The starting design was a 72-residue minibinder set against the edge of a UTRA domain-containing protein from Nocardiopsis.

Target sequence: MIERTARNRLTARDQRGFYADLEDAGVSPDVDTKIRKSELSGPITERLGVPHGTEIVVRSRRMSGDGRLLQTAVTYLHPDVVAQVPQLGELNTGPGGMYARMEEAGHKLSQQDHVSAKVPDPDQQETFGISGDVALVVIERVTRGDNDKVLEVTHIAAPSDRQVFTYDV

Starting binder sequence: SKYVFNAKKFLATLLEGQAILRDGKKKGLSIDELRKIFKERFPDENPTVNENDDGTITVTFNTKYGQAEVTV

Here is the predicted structure of the unmutated complex.
């Protein structure tokens, strides 16, 4: 059972939240990243504050430990931040990852997680190799810069049978 | 203090909510009828029931221990 800590998840400094949690647990991390550009509409465009049909860079990550899929993460990047920092649209975002690139560009980042539990749908059951009696932890992370401008939204799905998410309160 | 988000704690409620939604859709119940059923069955979980644009229905349970939701 892997502990996913709020400190490691929400630090933007070195993009090692997933890697740090797995390293602490003695589990070997692996991340497969795919990037696409899509014209999007609906709730995600509202979250980002962009018009319907805006082309969005989407980073999709499959994140594994010891060969077992632990979570998926889908990141929707505001077009202004990608225009400012084109490396955010590349497979290799460099040391510290995408949040480090945003900070180097001058953004002061704040992050908020919206955490809930869900029943996995059939596609999620197949993706994670789980049944419908395994609760799925679902997280929407919103990263804001100056003046509360939303710079990215990340959707995370993680089966509860192999990890626990913790917060300092 | 450390708070653990315990997704497993919601599983029975989520599975029952899923079953109620499936049965209600089969019977053609209105959203208001579903809201009454969920409020009566889950008074301590503060349920809300909403129809999505694609015709699916989401029940959200809001407790002091966290949020859980199911869509059918």
């Amino acid at each position: 059972m892997i502990e996913r800590t709020a400190r490691n998840r929400l630090t933007a400094r070195d993009q090692r939240g997933f890697y740090a949690d797995l390293e602490d647990a003695g589990v070997s991390p692996d991340v497969d990243t795919k990037i696409r550009k899509s014209e999007l509409s609906g709730p995600i465009t509202e979250r980002l504050g962009v018009p319907h049909g805006t082309e969005i860079v989407v980073r999709s990550r499959r994140m594994s430990g010891d060969g077992r899929l632990l979570q998926t993460a889908v990141t929707y990047l505001h077009p202004d931040v990608v225009a400012q920092v084109p490396q955010l649209g590349e497979l290799n975002t460099g040391p510290g990852g995408m949040y480090a690139r945003m900070e180097e560009a001058g953004h002061k980042l704040s992050q908020q997680d919206h955490v809930s539990a869900k029943v996995p749908d059939p596609d999620q059951q197949e993706t994670f190799g789980i049944s419908g009696d395994v609760a799925l932890v679902v997280i929407e992370r919103v990263t804001r810069g100056d003046n509360d401008k939303v710079l990215e939204v990340t959707h995370i799905a993680a089966p509860s049978d192999r990890q626990v998410f913790t917060y300092d309160v | 203090s450390k708070y653990v988000f315990n997704a497993k704690k919601f599983l029975a409620t989520l599975l029952e909510g899923q079953a109620i939604l499936r049965d209600g859709k089969k019977k053609g119940l209105s959203i208001d009828e579903l809201r009454k059923i969920f409020k009566e069955r889950f008074p301590d979980e503060n349920p809300t029931v909403n129809e999505n644009d694609d015709g699916t229905i989401t029940v959200t349970f809001n407790t002091k221990y966290g949020q859980a939701e199911v869509t059918v």

The binder's first strand paired, backbone to backbone, with target Phe165, Tyr167 and Val169, and its fourth strand paired with target Ala117. Binder Phe5, in the loop after the first strand, lay against target Val115, Ser116, Ala117 and Val137, while the first helix reached target Ala117 to Val119, Asp133 and Ser160.

All structures and outcomes here are model predictions, not experimental results. Each round introduced mutations into the parent sequence, the best binder design up to that point.

## Round 1

With Ser1 to Thr, Phe5 to Leu and Leu11 to Ile, engagement with the target was predicted to be severely impaired. No reliable pose emerged. Binder Phe5 had covered the largely nonpolar patch around target Val115 and Val137, which a smaller leucine might fill poorly, but the other mutations could also have contributed.

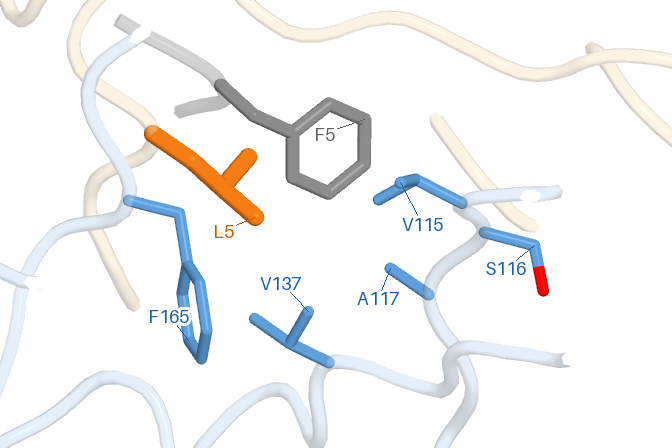
Binder Phe5 to Leu beside target Val115, Ala117 and Val137, with the old side chain gray, the new one orange and target residues blue. Throughout, dashed lines are the polar contacts of just the one model drawn; the discussion ignores those that don't recur across predictions.

## Round 2

The variant carrying Ala7 to Glu, Lys8 to Tyr and Leu14 to Phe looked, in the model, like a much worse binder than the parent sequence. Its placement was uncertain. Binder Ala7 had grazed target Ala117, Ala135, Val137 and Ser160, Lys8 had met target Ser160, and Leu14 had rested on target residues 117 to 119. Larger side chains may have crowded this helix face.

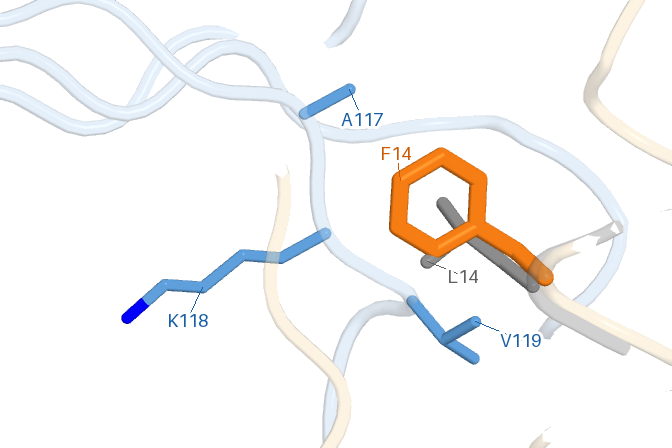
Binder Leu14 to Phe, overlaid on the parent pose, beside target Ala117, Lys118 and Val119.

## Round 3

After Tyr3 to Val, Val4 to Ile and Leu11 to Pro, computed affinity was far lower than that of the parent sequence. The model could not settle on a complex. Valine offered less surface than the binder ring that had covered target Tyr167 and Val169, and proline, which cannot donate a backbone hydrogen bond, may have distorted the first helix.

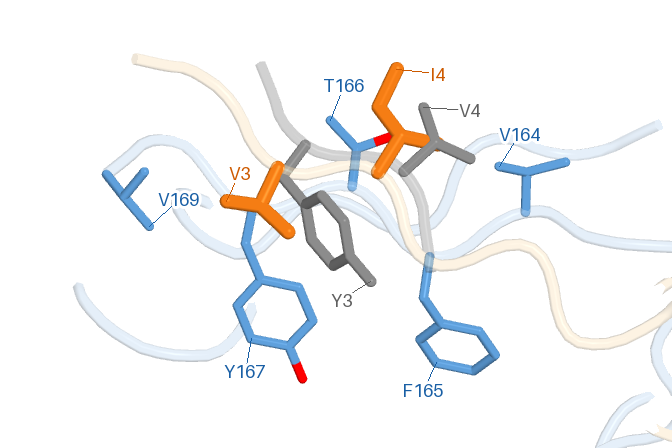
Binder Tyr3 to Val and Val4 to Ile beside target Phe165, Thr166, Tyr167 and Val169.

## Round 4

Introducing Leu14 to Ile and Val70 to Ile was expected to weaken engagement greatly. No dependable arrangement was found. Both binder positions had bordered target Val119, although Val70 only brushed it. Isoleucine branches closer to the backbone than leucine and is larger than valine, so either mutation could have spoiled the fit.

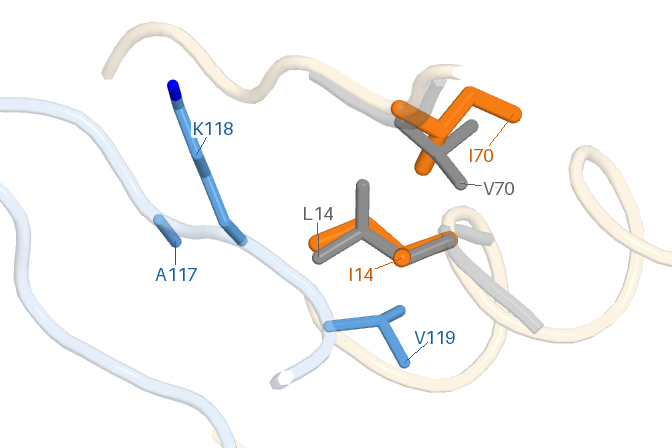
Binder Leu14 to Ile and Val70 to Ile, overlaid on the parent pose, near target Ala117, Lys118 and Val119.

## Round 5

Combining Phe10 to Val, Leu11 to Ile and Leu15 to Glu gave what was modelled as a much poorer binder. Its position was unresolved. The original binder residues had touched target Ala117, Asp133 and Val119, respectively. Valine and isoleucine suit helices relatively poorly, and the new glutamate may have been repelled by target Asp133.

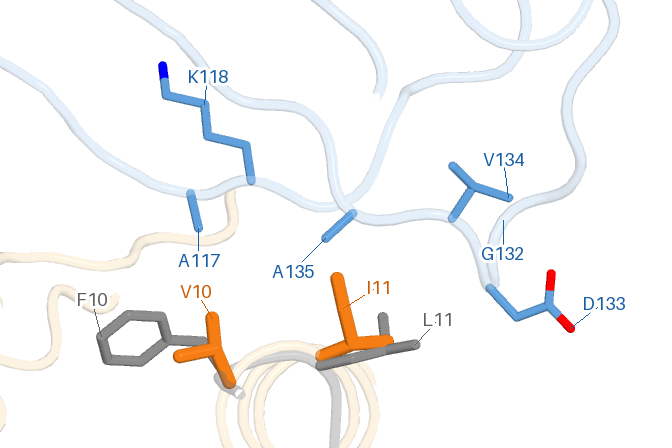
Binder Phe10 to Val and Leu11 to Ile, overlaid on the parent pose, near target Ala117 and Asp133.

## Round 6

With Tyr3 to Phe and Glu69 to Tyr, predicted affinity rose above that of the parent sequence. Binder Phe3 kept the contacts with target Tyr167 and Val169. Position 69 gave up its salt bridge to target Lys118, but the new ring lay against target Ser116, Lys118 and Val138, and its backbone bonded to target Val119 as well as Ala117. Binder Gln67 also gained a hydrogen bond to target Ser116.

Broader packing plausibly outweighed the lost charge pair, though neither mutation was tested alone. Both were carried forward.

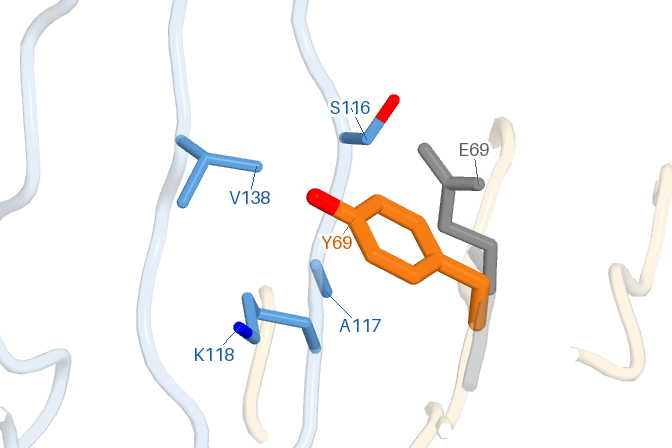
Binder Glu69 to Tyr beside target Ser116, Lys118 and Val138.

## Round 7

Adding Lys9 to Leu, Phe10 to Leu and Leu15 to Lys was predicted to enhance engagement. Binder position 9 made no lasting target contact with either residue. Leu10 settled against target Ala117, which Phe10 had only grazed in the parent sequence. Where binder Leu15 had skimmed target Gly132 and Asp133, Lys15 formed a hydrogen bond to the glycine backbone and a salt bridge to the aspartate.

A long, positive side chain appeared to suit this acidic loop, although the gain belonged to the three mutations together. All entered the parent sequence.

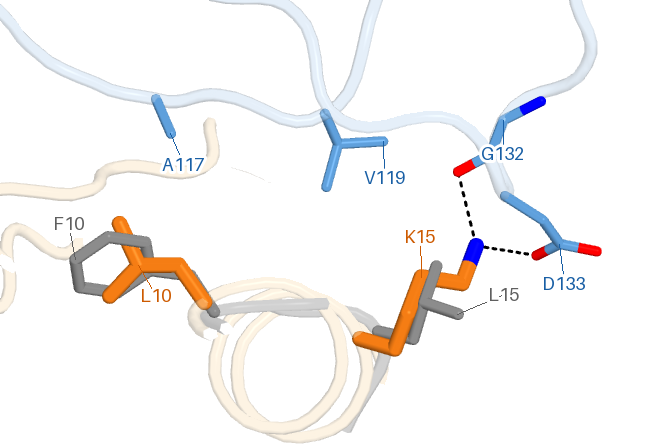
Binder Leu15 to Lys and Phe10 to Leu near target Ala117, Gly132 and Asp133.

## Round 8

The variant with Phe5 to Val, Leu10 to Phe and Leu11 to Phe looked far worse than the parent sequence in predicted binding. It had no trustworthy pose. Valine may have left the patch at target Val115 and Val137 underfilled, while the new rings added bulk facing target Ala117 and Asp133.

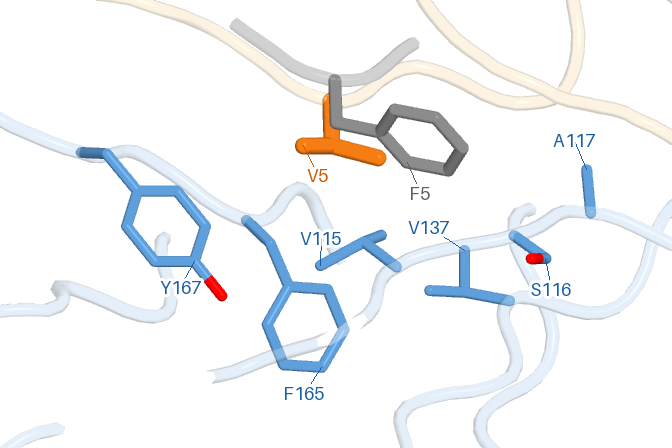
Binder Phe5 to Val beside target Val115, Ala117, Val137 and Phe165.

## Round 9

Following Ala7 to Gln, Leu11 to Ile and Gln67 to Met, modelled affinity fell sharply. The binder could not be placed with confidence. Methionine could not reproduce the side-chain hydrogen bonding of binder Gln67, a partner of target Ser116, and glutamine may have been too large at position 7.

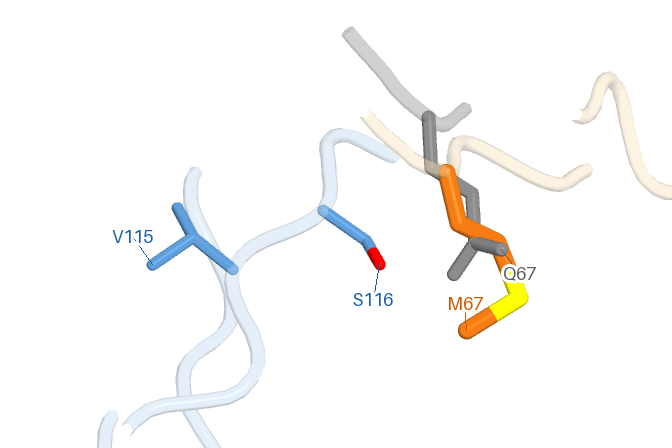
Binder Gln67 to Met, overlaid on the parent pose, beside target Val115 and Ser116.

## Round 10

Lys2 to Arg, Phe3 to Tyr and Phe5 to Tyr were together expected to impair engagement severely. Yet binder Arg2 kept the salt bridge to target Glu3, Tyr3 leaned on target Tyr167 in place of Val169, and Tyr5 retained its packing while hydrogen bonding to the backbone of target Ser116 and Ala117.

Binder Leu10 lost its packing on target Ala117, and the Gln67 bond to target Ser116 shifted to a backbone interaction. Accommodating the hydroxyl at position 5 may have disturbed these neighbours.

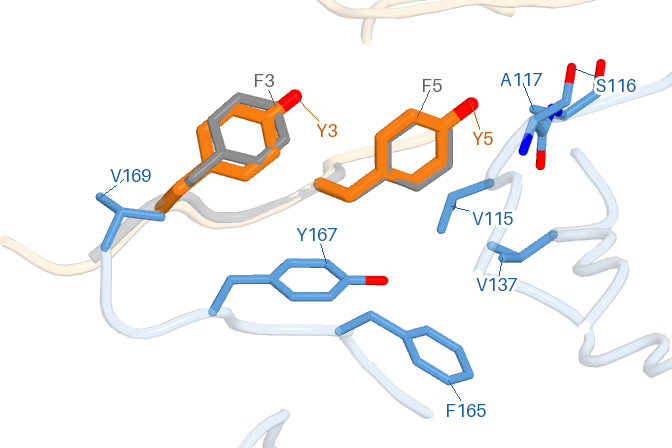
Binder Phe5 to Tyr and Phe3 to Tyr near target Ser116, Ala117, Tyr167 and Val169.

## Round 11

The Ile31 to Val and Asn50 to Glu variant was modelled as neither a better nor a worse binder than the parent sequence. These positions, in the binder's second helix and second strand, had no steady target contact before or after. The parent sequence was retained.

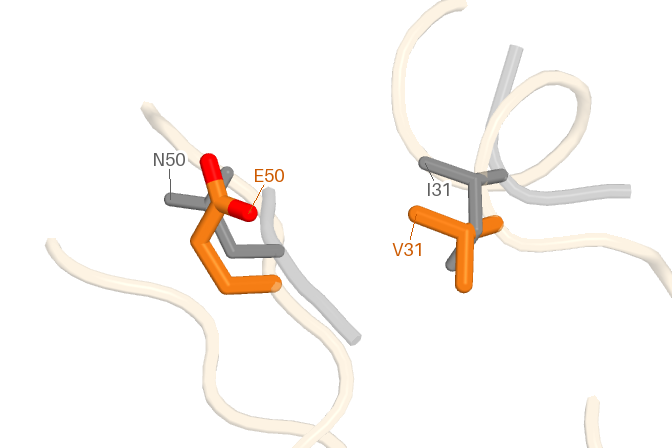
Binder Ile31 to Val and Asn50 to Glu, with no target residue close enough to draw.

## Round 12

With Leu14 to Phe, Tyr69 to Asn and Val70 to Arg, affinity was computed to be much lower. No convincing complex formed in the model. Asparagine removed the binder ring covering target Lys118 and Val138, arginine put a charge beside nonpolar target Val119, and phenylalanine again enlarged position 14.

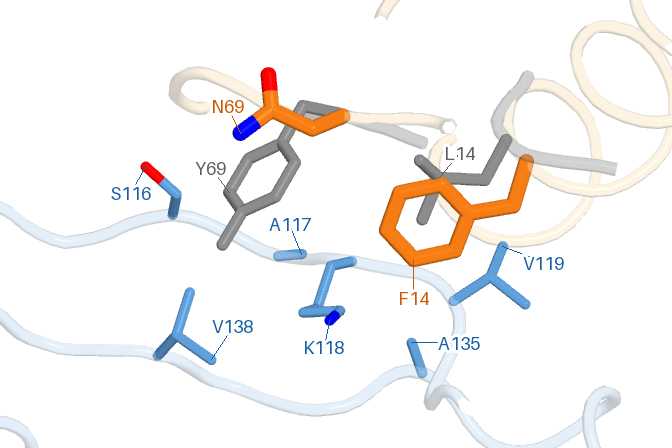
Binder Tyr69 to Asn and Leu14 to Phe, overlaid on the parent pose, near target Lys118, Val119 and Val138.

## Round 13

Introducing Ser1 to Thr, Leu14 to Glu and Gln67 to Thr was predicted to reduce engagement greatly. The pose became uncertain. Glutamate replaced a nonpolar binder contact with target Ala117 and Val119, where burying a charge would probably be costly, and the shorter Thr67 may not have reached target Ser116.

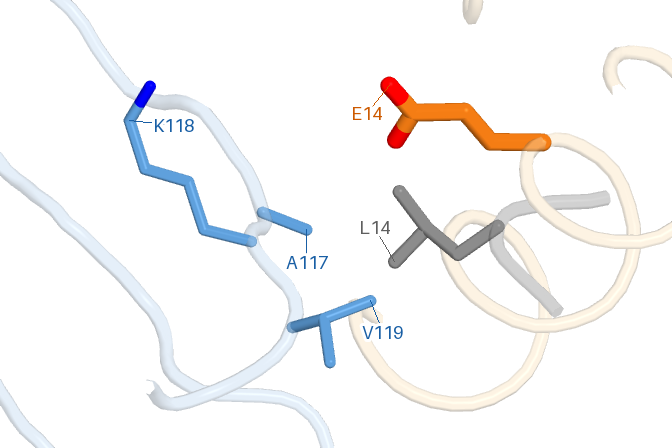
Binder Leu14 to Glu beside target Ala117, Lys118 and Val119.

## Round 14

The variant bearing Asp23 to Glu, Asn50 to Glu and Asn62 to Gln looked, by prediction, like a better binder than the parent sequence. None of these binder positions held a steady target contact before or after, so the contacts did not explain the gain. Glutamate favors helices more than aspartate does, and might have steadied the first helix at position 23. All three mutations were kept.

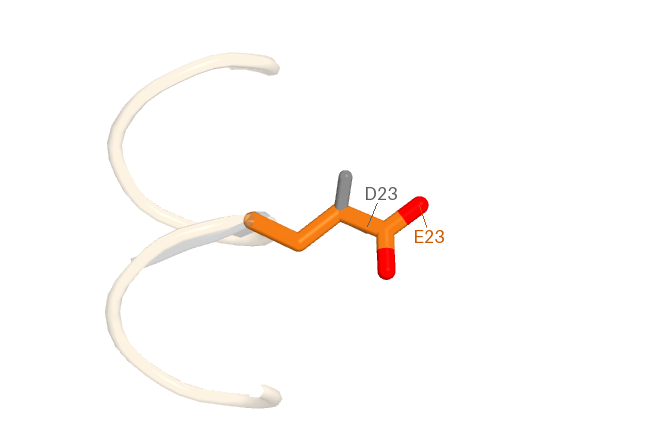
Binder Asp23 to Glu, with no target residue near enough to appear.

## Round 15

After Leu11 to Ile, Gln18 to Tyr and Ala68 to Met, expected affinity was far below that of the parent sequence. The model gave no reliable placement. Binder Ala68 had sat against target Ala117 and Gln18 had brushed target Val119, so the added bulk may not have fitted. Isoleucine also reshaped the binder side chain facing target Asp133.

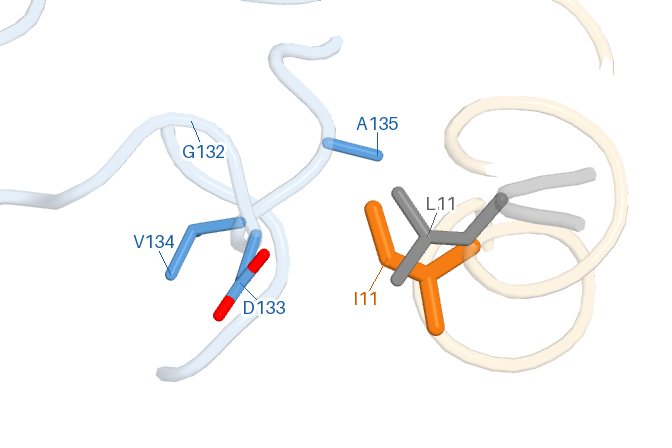
Binder Leu11 to Ile beside target Gly132, Asp133, Val134 and Ala135.

## Round 16

With Thr13 to Ile, Ile31 to Val and Tyr65 to Lys, engagement was predicted to be preserved. None of these binder sites contacted the target consistently. Elsewhere, binder Lys8 and Gln18 gained packing on target Ser160 and Val119, respectively, while binder Val70 lost its hold on target Val119. The mutations were not adopted.

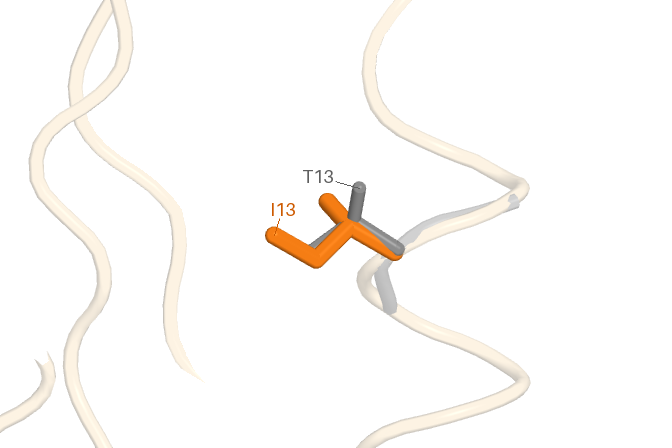
Binder Thr13 to Ile, with no target residue within drawing range.

## Round 17

The Val4 to Ala, Leu14 to Met and Gln18 to Met variant was modelled as a much weaker binder than the parent sequence. Binder Met14 kept the leucine's partners and Met18 packed against target Val119, but binder Val70 lost that contact. Binder Ala4 only skimmed target Thr166, where valine had packed. Since alanine also favors strands less, the first strand's pairing may have suffered.

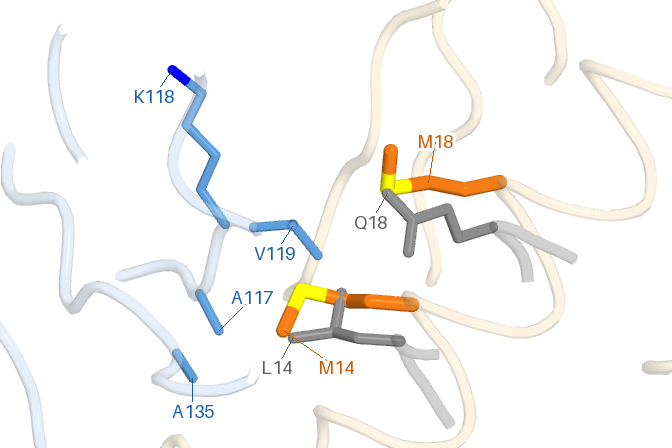
Binder Leu14 to Met and Gln18 to Met near target Ala117, Lys118 and Val119.

## Round 18

With Leu11 to Phe and Val70 to Met, predicted affinity was much lower. Binder Phe11 spread beyond target Asp133 to Val134 and Ala135, and Met70 stayed against target Val119, but binder Leu10 lost its packing on target Ala117. The larger side chains may have shifted the helix, and the wider contact brought no net benefit.

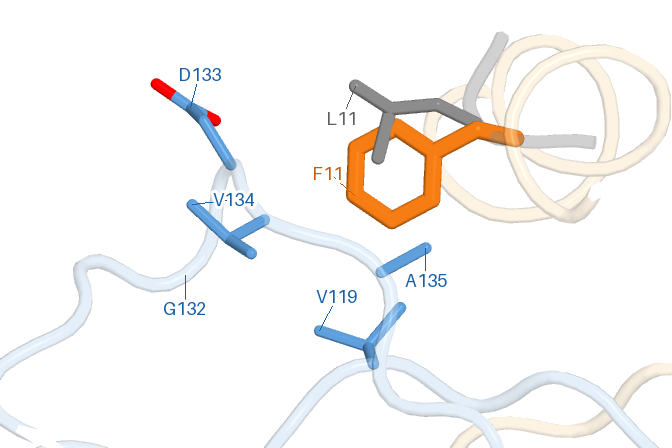
Binder Leu11 to Phe beside target Asp133, Val134 and Ala135.

## The resulting design

The best design was that of round 14, which also carried the mutations of rounds 6 and 7. It was predicted to bind far better than the starting design, with a confidently modelled interface.

Final binder sequence: SKFVFNAKLLLATLKEGQAILREGKKKGLSIDELRKIFKERFPDENPTVEENDDGTITVTFQTKYGQAYVTV

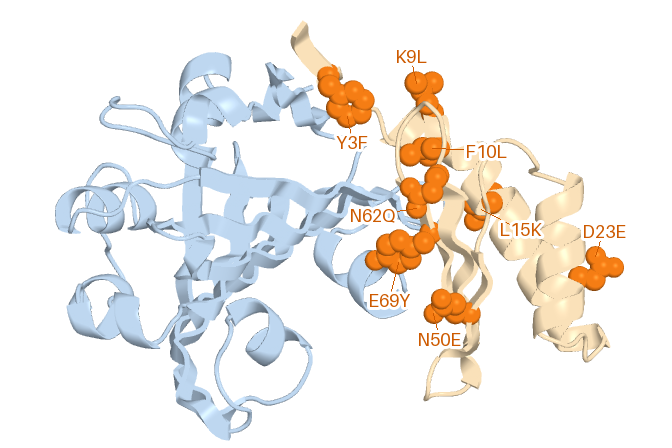
The whole final complex, with the target pale blue, the binder pale orange and side chains that differ from the start as orange spheres.

## What the target wants from a binder

The predictions favored strand pairing on two fronts: binder residues 1 to 5 along target Phe165 to Val169, and binder residues 67 to 69 along target Ala117. On the first, the preferred design placed Lys2 by target Glu3, an aromatic ring at position 3, Val4 on target Thr166, and Phe5 over target Val115 and Val137. On the second, it offered polar Gln67 to target Ser116, small Ala68 to target Ala117, aromatic Tyr69 to target Lys118 and Val138, and compact Val70 to target Val119. In the binder helix, the predictions favored a small residue at 7, leucines at 10, 11 and 14, and a positive charge at 15 facing target Asp133.

The clearest changes to avoid were replacements of binder Phe5, Leu11 or Leu14. Every variant containing one was predicted to bind far worse, even when the substitution was conservative or added contacts. Variants that shrank position 4 or enlarged 7, 68 or 70 also fared badly. Because mutations always came in groups, these preferences remain inferences rather than the isolated effects of single residues.